Designing a nanobody against the antitoxin HipB

The target is the antitoxin HipB from Aurantimicrobium, or possibly one domain of it.

Target sequence: MSKDIVGYETQLAESIRAFRKSRGLSQADLAQKAGLDRKTINRIENGHYSPTMSNFFNISKALDVEPQDLLTPTVCTSS

The binder is a nanobody (VHH), numbered sequentially along its chain and not by an antibody scheme.

Starting binder: DVQLVESGGGLVQPGGSLRLSCAASESIASINVLAWYRQGPGEQRELVAVISIGGRTGYADSVKGRFTISRDNAKNMVYLLMSNLRPEDTAVYYCNRIDSEPWGQGTQVTVSS

The predicted pose of the binder on its target:
Amino acid sequence: MSKDIVGYETQLAESIRAFRKSRGLSQADLAQKAGLDRKTINRIENGHYSPTMSNFFNISKALDVEPQDLLTPTVCTSS
Amino acid sequence: DVQLVESGGGLVQPGGSLRLSCAASESIASINVLAWYRQGPGEQRELVAVISIGGRTGYADSVKGRFTISRDNAKNMVYLLMSNLRPEDTAVYYCNRIDSEPWGQGTQVTVSS
Repeated sequence: MSKDIVGYETQLAESIRAFRKSRGLSQADLAQKAGLDRKTINRIENGHYSPTMSNFFNISKALDVEPQDLLTPTVCTSS
Repeated sequence: DVQLVESGGGLVQPGGSLRLSCAASESIASINVLAWYRQGPGEQRELVAVISIGGRTGYADSVKGRFTISRDNAKNMVYLLMSNLRPEDTAVYYCNRIDSEPWGQGTQVTVSS
């Protein structure tokens, strides 16, 4: 599937930051809503940390989005 | 890289509506997040709306309920429908990927009686 795990981590970071900012949330606000440390949110958004599955789903719930809104497969629509 | 060209701005009265368009030079079907930003005179550029590849949207509080972002991947277009416009919406509006450069020329929206 992906030879470019770094690319997906960057995409995830980008998406989390975009939806957080659009909801007017600080990194601390998102961390609180997701049950995480602010440092964890900061590391994820800067591309320095791959979230656990639990972190990923909790963040998606805190942002009121689906997991696929944060990490987009490119397979079916690009062919 | 994809080029994004904004259009559809103009002079409108308070309470009026405008639909901004953003034409992409290449397919946007694989682009994750597309966004509209705006920059008023002497102000910093601010995020106005975002739309994910799956169609999920997000809006700044200042425009929530009045603006609608949409994307048409088949036509390589992103739109911003602005309703109930106010003088404080006066700005140059830009379309871009999130946290990306370079910026286009933008399209001027002026809300004035």

The site on the target joins a helical stretch from Gln11 to Arg23 with the loops and short helix from Asp64 to Pro73. It mixes nonpolar residues, such as Ala18, Phe19 and Val65, with charged ones, such as Glu14, Arg17 and Asp69. Every structure here is computed, and every verdict on binding comes from a prediction of the interface, not a measurement.

Each mutant carries one or two swaps in the binder and is compared with the baseline, the best design so far.

Mutant 1. Are Gly54 to Arg and Tyr59 to Leu, both in CDR2, likely to make the binder stickier? Result: Yes, likely much stickier, and both swaps enter the baseline. Gly54 has no lasting contact, whereas Arg54 lies against the target's Gln68 and forms a salt bridge with its Asp69. Position 59 only grazes the target's Ser22 either way, while CDR1 gains hydrogen bonds to the target. The new charge pair is a plausible cause, but neither swap is tested alone.

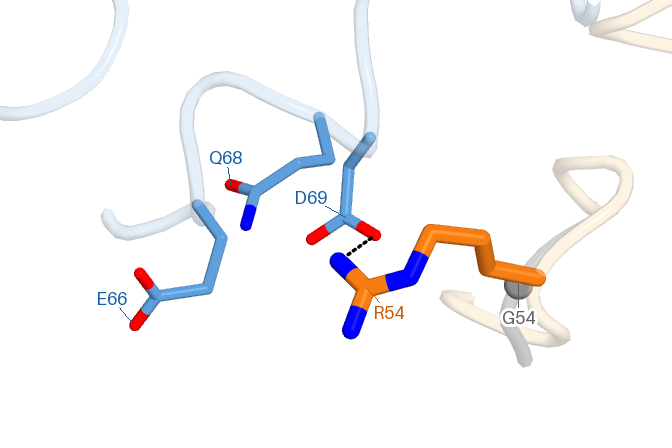
Gly54 to Arg near the target's Glu66, Gln68 and Asp69, with the old residue gray, the new one orange and target residues blue. Throughout, dashed lines are the polar contacts of just the one model drawn; the text counts only contacts that most of the models share.

Mutant 2. Do Ile53 to Met and Arg54 to Asn, in CDR2, help or hurt? Result: They hurt predicted binding, so the baseline stays. Met53 rests on the target's Pro73 just as isoleucine does. The shorter, neutral Asn54 gives up contact with the target's Gln68 and trades the salt bridge to its Asp69 for a hydrogen bond. That may explain the loss, though methionine could contribute.

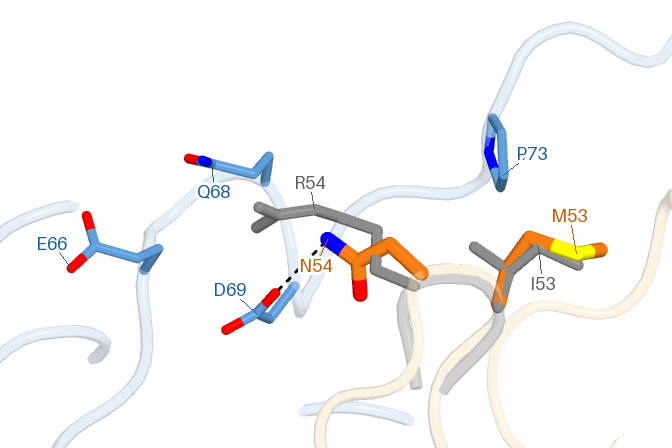
Arg54 to Asn and Ile53 to Met, with the target's Gln68, Asp69 and Pro73.

Mutant 3. What does Arg56 to Lys, in CDR2, do to binding? Result: It weakens predicted binding and is not kept. Both side chains lie across the target's Phe19, Val65 and Asp69. Lysine loses the salt bridge to Asp69, instead hydrogen-bonding to the target's Asp64 backbone and bringing its positive charge near the target's Arg23. CDR1 also loses backbone hydrogen bonds to the target's Gln11, so the cost may not be purely local.

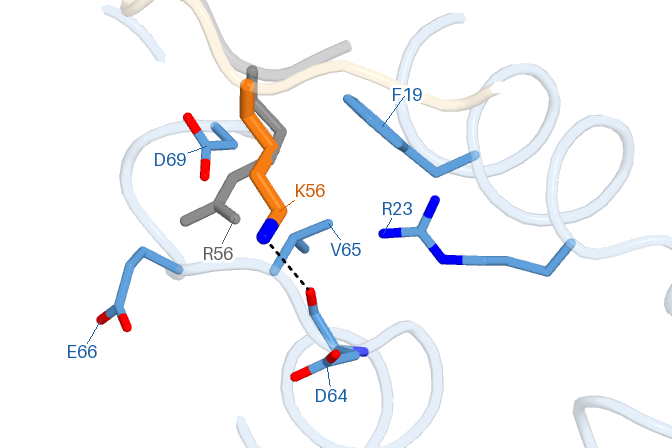
Arg56 to Lys among the target's Phe19, Arg23, Asp64, Val65 and Asp69.

Mutant 4. Does Ile98 to Leu, in CDR3, raise binding? Result: It doesn't; it sharply lowers predicted binding and is dropped. Ile98 sits against the target's Arg17 and Ala18, but the leucine mutant cannot be placed reliably on the target. The two side chains are equal in size and branch differently, so shape may matter in this space beside the helix.

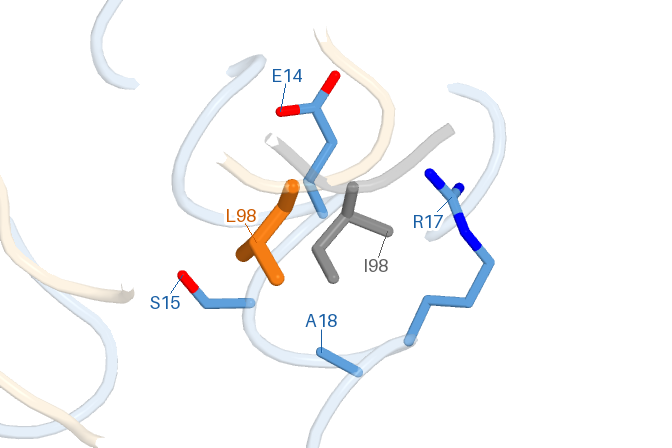
Ile98 to Leu beside the target's Glu14, Arg17 and Ala18.

Mutant 5. If the binder carried Arg54 to Lys and Arg56 to Gly, would its binding get stronger? Result: No, it is predicted to weaken instead, and the baseline stands. Lys54 still touches the target's Gln68 but forms no salt bridge with its Asp69. Gly56 offers Asp69 only a backbone hydrogen bond and leaves the target's Phe19 and Val65 behind. The binder's Ser52 picks up contact with Asp69, apparently too little to compensate.

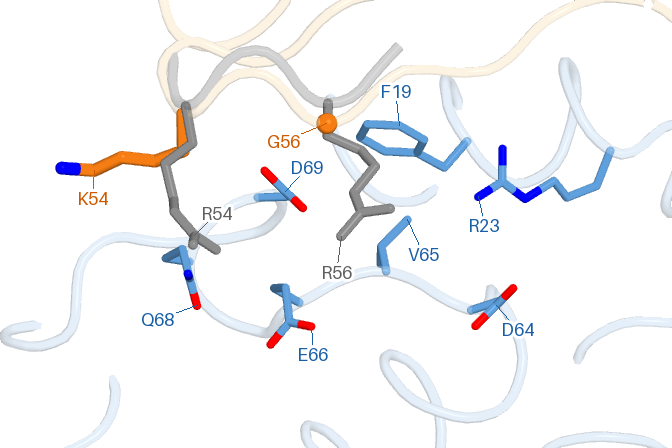
Arg56 to Gly and Arg54 to Lys, with the target's Phe19, Val65, Gln68 and Asp69.

Mutant 6. If Arg56 to Ser and Leu59 to Arg were made, would binding suffer? Result: Yes, predicted binding would suffer badly, so neither is kept. Ser56 hydrogen-bonds to the target's Asp69, but it has no charge and does not reach the target's Phe19 or Val65. Arg59, like leucine, only skims the target's Ser22. The contacts point toward position 56, without clearing the other swap.

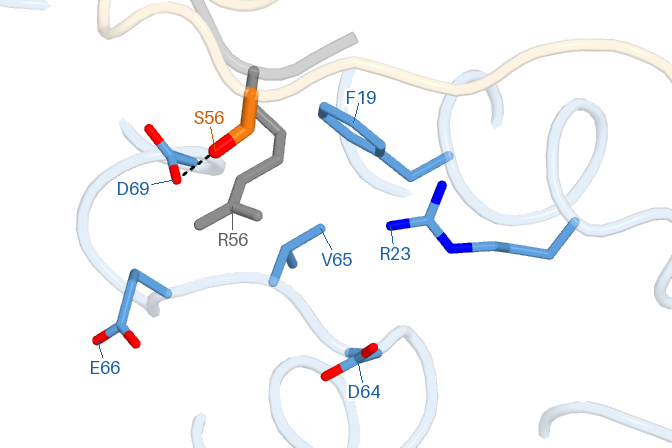
Arg56 to Ser near the target's Phe19, Val65 and Asp69.

Mutant 7. Is Ile98 to Ser likely to make the binder stickier? Result: Yes, likely stickier, and this becomes the baseline. Serine gives up isoleucine's contacts with the target's Arg17 and Ala18 and just brushes its Glu14. Meanwhile, the binder's Val33 gains contact with the target's Glu14 and Phe19, although CDR1's backbone hydrogen bonds to the target's Gln11 disappear. A smaller side chain may let the neighboring loop settle against the helix.

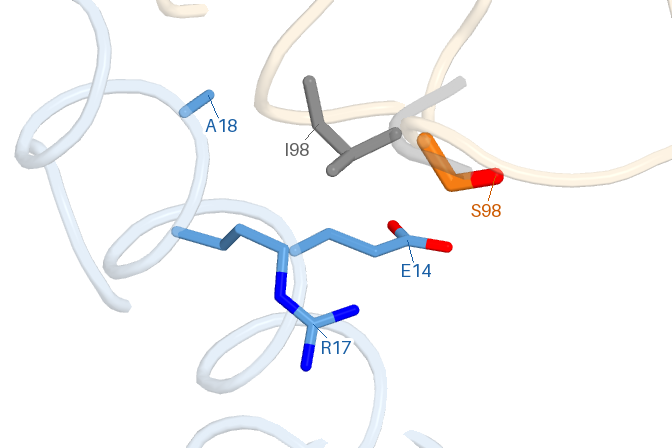
Ile98 to Ser beside the target's Glu14, Arg17 and Ala18.

Mutant 8. Do Arg56 to Tyr in CDR2 and Arg97 to Ser in CDR3 help or hurt? Result: They hurt greatly in the prediction and are discarded. In the baseline, Arg56 forms a salt bridge with the target's Asp69, and Arg97 with its Glu14. Neither replacement is charged, and no dependable bound arrangement emerges. Losing anchors on both sides of the site is a reasonable explanation.

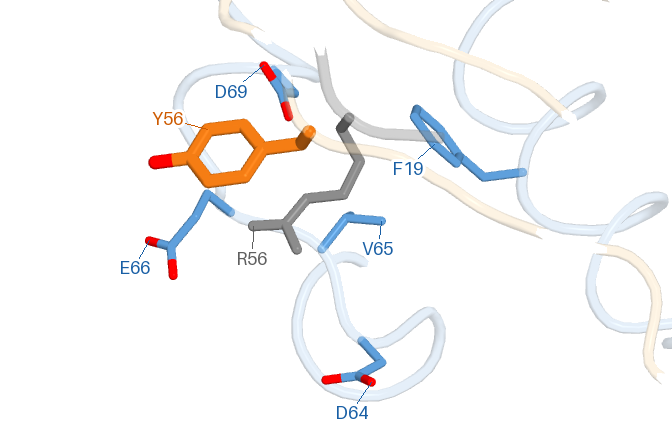
Arg56 to Tyr near the target's Phe19, Val65 and Asp69.

Mutant 9. What do Ile53 to Glu and Arg56 to His do to binding? Result: They greatly weaken predicted binding, and the baseline stays. Position 53 shifts from the target's Thr72 to its Pro73, placing a charge against a nonpolar ring. His56 hydrogen-bonds to the target's Asp69 but loses the salt bridge and the reach to its Phe19 and Val65. The binder's Arg54 now pairs with Asp69, which does not rescue the mutant.

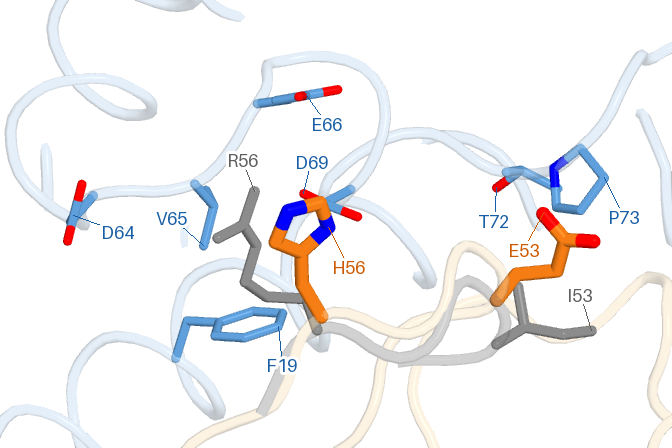
Arg56 to His and Ile53 to Glu, with the target's Phe19, Asp69, Thr72 and Pro73.

Mutant 10. Do Ser30 to Val in CDR1 and Gly58 to Lys in CDR2 raise binding? Result: They don't; predicted binding falls steeply, and both are dropped. Ser30 grazes the target's Val75, and Gly58 lightly touches its Phe19, Ser22 and Arg23. The mutant has no reliable placement. Lysine might crowd the helix and repel Arg23, but the swaps cannot be separated.

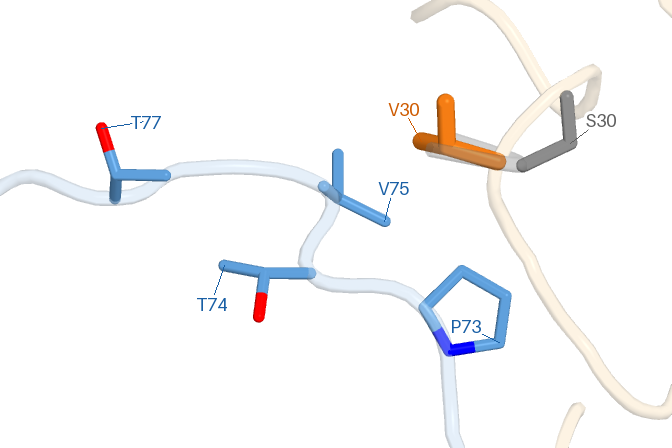
Ser30 to Val near the target's Pro73, Thr74 and Val75.

Mutant 11. If the binder carried Ser98 to Gly, would its binding get stronger? Result: No, it is expected to weaken instead, so serine stays. In place of serine's light touch on the target's Glu14, glycine makes a backbone hydrogen bond to the target's Arg17. The binder's neighboring Asp99, however, loses its salt bridge with that arginine. Glycine's flexibility may unsettle the loop.

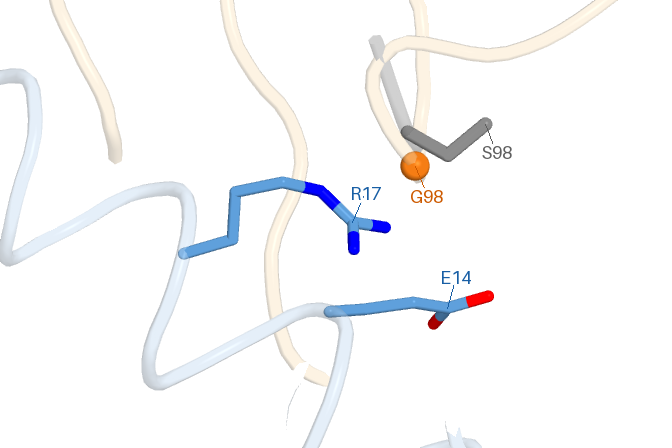
Ser98 to Gly with the target's Glu14 and Arg17.

Mutant 12. If Asn32 to Gln in CDR1 and Ser52 to Asn in CDR2 were made, would binding suffer? Result: Yes, predicted binding would suffer heavily, and neither is adopted. Gln32 loses asparagine's hydrogen bond to the target's Ser15. Asn52 stays on the target's Phe19 and adds a hydrogen bond to its Asp69 backbone. Elsewhere, the binder's Val33 leaves Phe19 and its Asp99 parts from the target's Arg17. Both swaps add bulk, which may disturb a close fit.

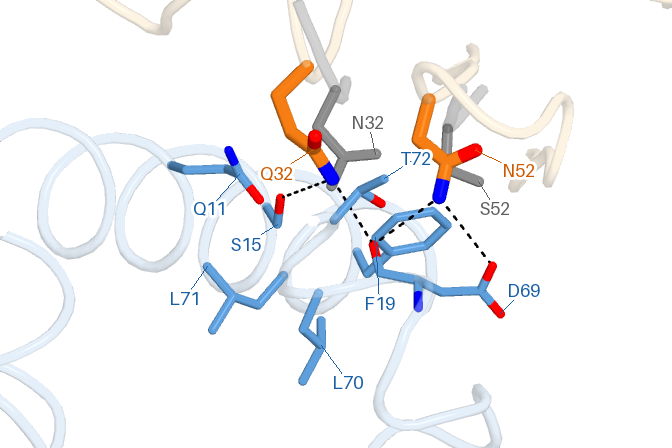
Asn32 to Gln and Ser52 to Asn, with the target's Gln11, Ser15, Phe19 and Asp69.

Mutant 13. Is Val50 to Tyr, in CDR2, likely to make the binder stickier? Result: No, likely far less sticky, so valine stays. Val50 nestles against the target's Ala18 and Phe19, at the nonpolar center of the site. With tyrosine, the complex cannot be modelled with confidence, probably because there is no room for the ring.

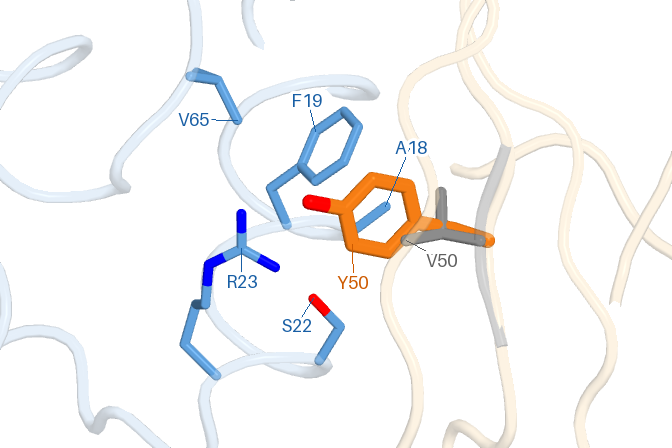
Val50 to Tyr, laid onto the baseline's pose, with the target's Ala18, Phe19 and Ser22.

Mutant 14. Does Ser30 to Arg help or hurt? Result: Neither; predicted binding is about the same, and the baseline is unchanged. Serine brushes the target's Val75, and arginine extends that faint contact to its Thr74 and Cys76. This edge of the site seems to have room for a long side chain but no partner for its charge.

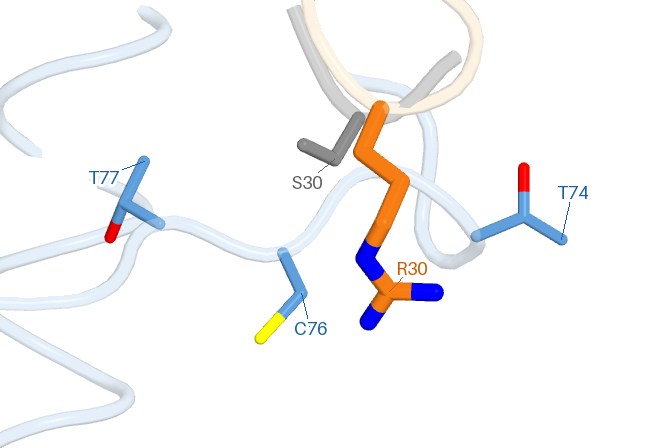
Ser30 to Arg near the target's Thr74, Cys76 and Thr77.

Mutant 15. What do Arg97 to Lys and Ser98 to Glu do to binding? Result: They weaken predicted binding by a wide margin and are not kept. Lys97 makes only faint contact with the target's Glu14, losing arginine's salt bridge. Glu98 presses its own negative charge against that same glutamate. An attraction gives way to a likely repulsion, and either change could be costly.

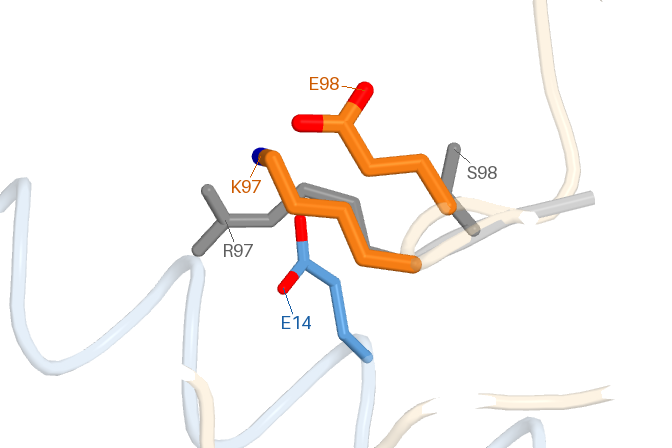
Ser98 to Glu and Arg97 to Lys beside the target's Glu14.

Mutant 16. Does Ser52 to Ala raise binding? Result: It does in the prediction, and alanine joins the baseline. It keeps serine's contact with the target's Phe19 but gives up a hydrogen bond to its Asp69. The backbones of the binder's Ser30 and Asn32 regain hydrogen bonds to the target's Gln11, and its Ser98 settles against the target's Glu14. A small nonpolar group may suit the aromatic ring better than a hydroxyl does.

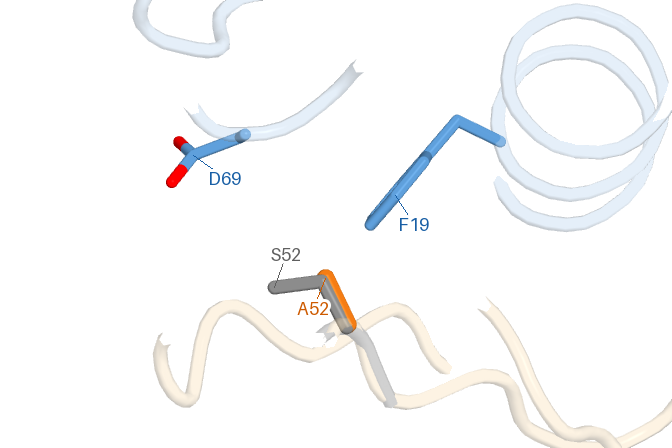
Ser52 to Ala with the target's Phe19 and Asp69.

Mutant 17. If the binder carried Arg97 to Tyr, would its binding get stronger? Result: No, it is predicted to weaken greatly instead, so arginine stays. Tyrosine hardly meets the target's Glu14 and cannot form a salt bridge with it. CDR1 also loses its backbone hydrogen bonds to the target's Gln11 and contact with its Phe19. This lone swap suggests that bulk is no substitute for the charge pair.

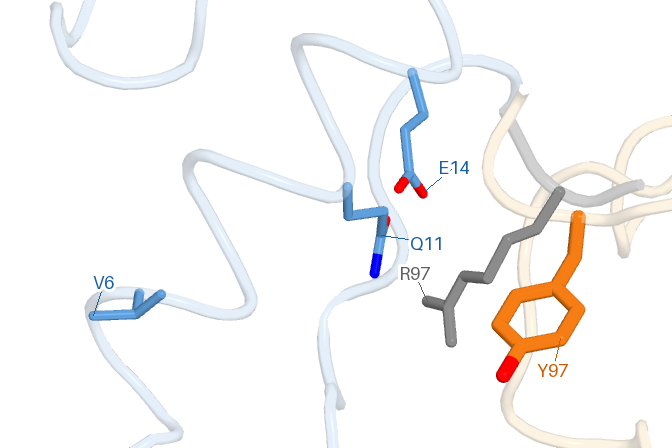
Arg97 to Tyr near the target's Val6, Gln11 and Glu14.

Mutant 18. If Arg97 to Asn were made, would binding suffer? Result: Yes, predicted binding would suffer severely, and the swap is dropped. Short, neutral asparagine only grazes the target's Glu14. That salt bridge goes, as does the one between the binder's Asp99 and the target's Arg17. Arg97 may therefore help hold CDR3 in position as well.

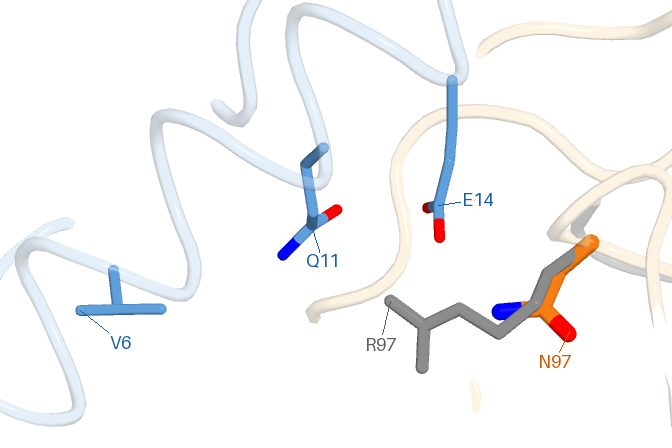
Arg97 to Asn near the target's Val6, Gln11 and Glu14.

Mutant 19. Is Arg56 to Lys, made on the present baseline, likely to make the binder stickier? Result: No, likely unchanged, so arginine stays. As in mutant 3, lysine keeps contact with the target's Phe19, Val65 and Asp69, loses the salt bridge and approaches the target's Arg23. This time the hydrogen bonds to the target's Gln11 survive. The swap's cost seems to depend on the rest of the binder, and the salt bridge may be dispensable here.

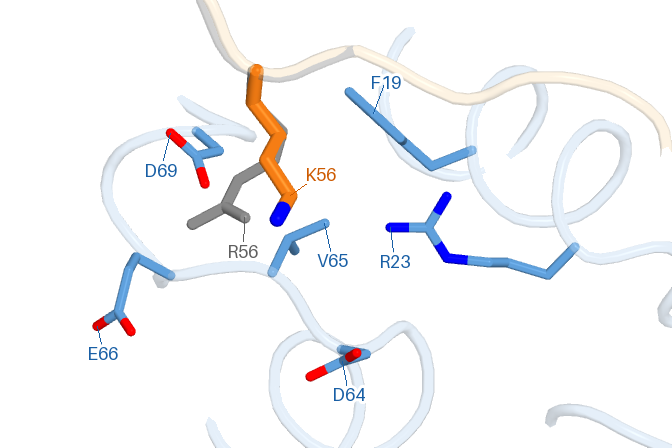
Arg56 to Lys among the target's Phe19, Arg23, Val65 and Asp69.

The best design overall is mutant 16, which carries Ser52 to Ala, Gly54 to Arg, Tyr59 to Leu and Ile98 to Ser. It is predicted to bind far better than the starting binder, with a confidently modelled interface.

Final binder: DVQLVESGGGLVQPGGSLRLSCAASESIASINVLAWYRQGPGEQRELVAVIAIRGRTGLADSVKGRFTISRDNAKNMVYLLMSNLRPEDTAVYYCNRSDSEPWGQGTQVTVSS

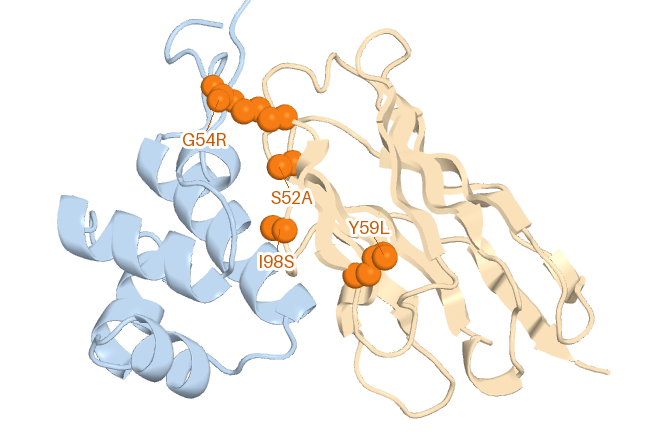
The final complex, with the target pale blue, the binder pale orange and the side chains that differ from the start as orange spheres.

The predictions favor compact nonpolar side chains over the target's Ala18 and Phe19, supplied by the binder's Val33, Val50 and Ala52, with the framework's Leu47 alongside. In CDR1, the binder's Asn32 hydrogen-bonds to the target's Gln11, Ser15 and Asp69 backbone.

Around that center, they favor long, positive side chains. The binder's Arg97, paired with the target's Glu14, has the clearest support. Position 56 appears to need the reach to cover the target's Phe19 and Val65, with arginine safer than lysine. Arg54 arrives with a large predicted gain, though in the final model it rests on the target's Gln68 and Pro73 without a salt bridge. At the other end, the binder's Asp99 complements the target's Arg17 and Lys21, and small, polar serine does best of the residues tried at 98.

The predictions argue against a large ring at binder position 50, an uncharged residue at 97, and leucine or glycine at 98. Short side chains at 56 and an acid at 98 also look unfavorable, though they appear only in paired swaps.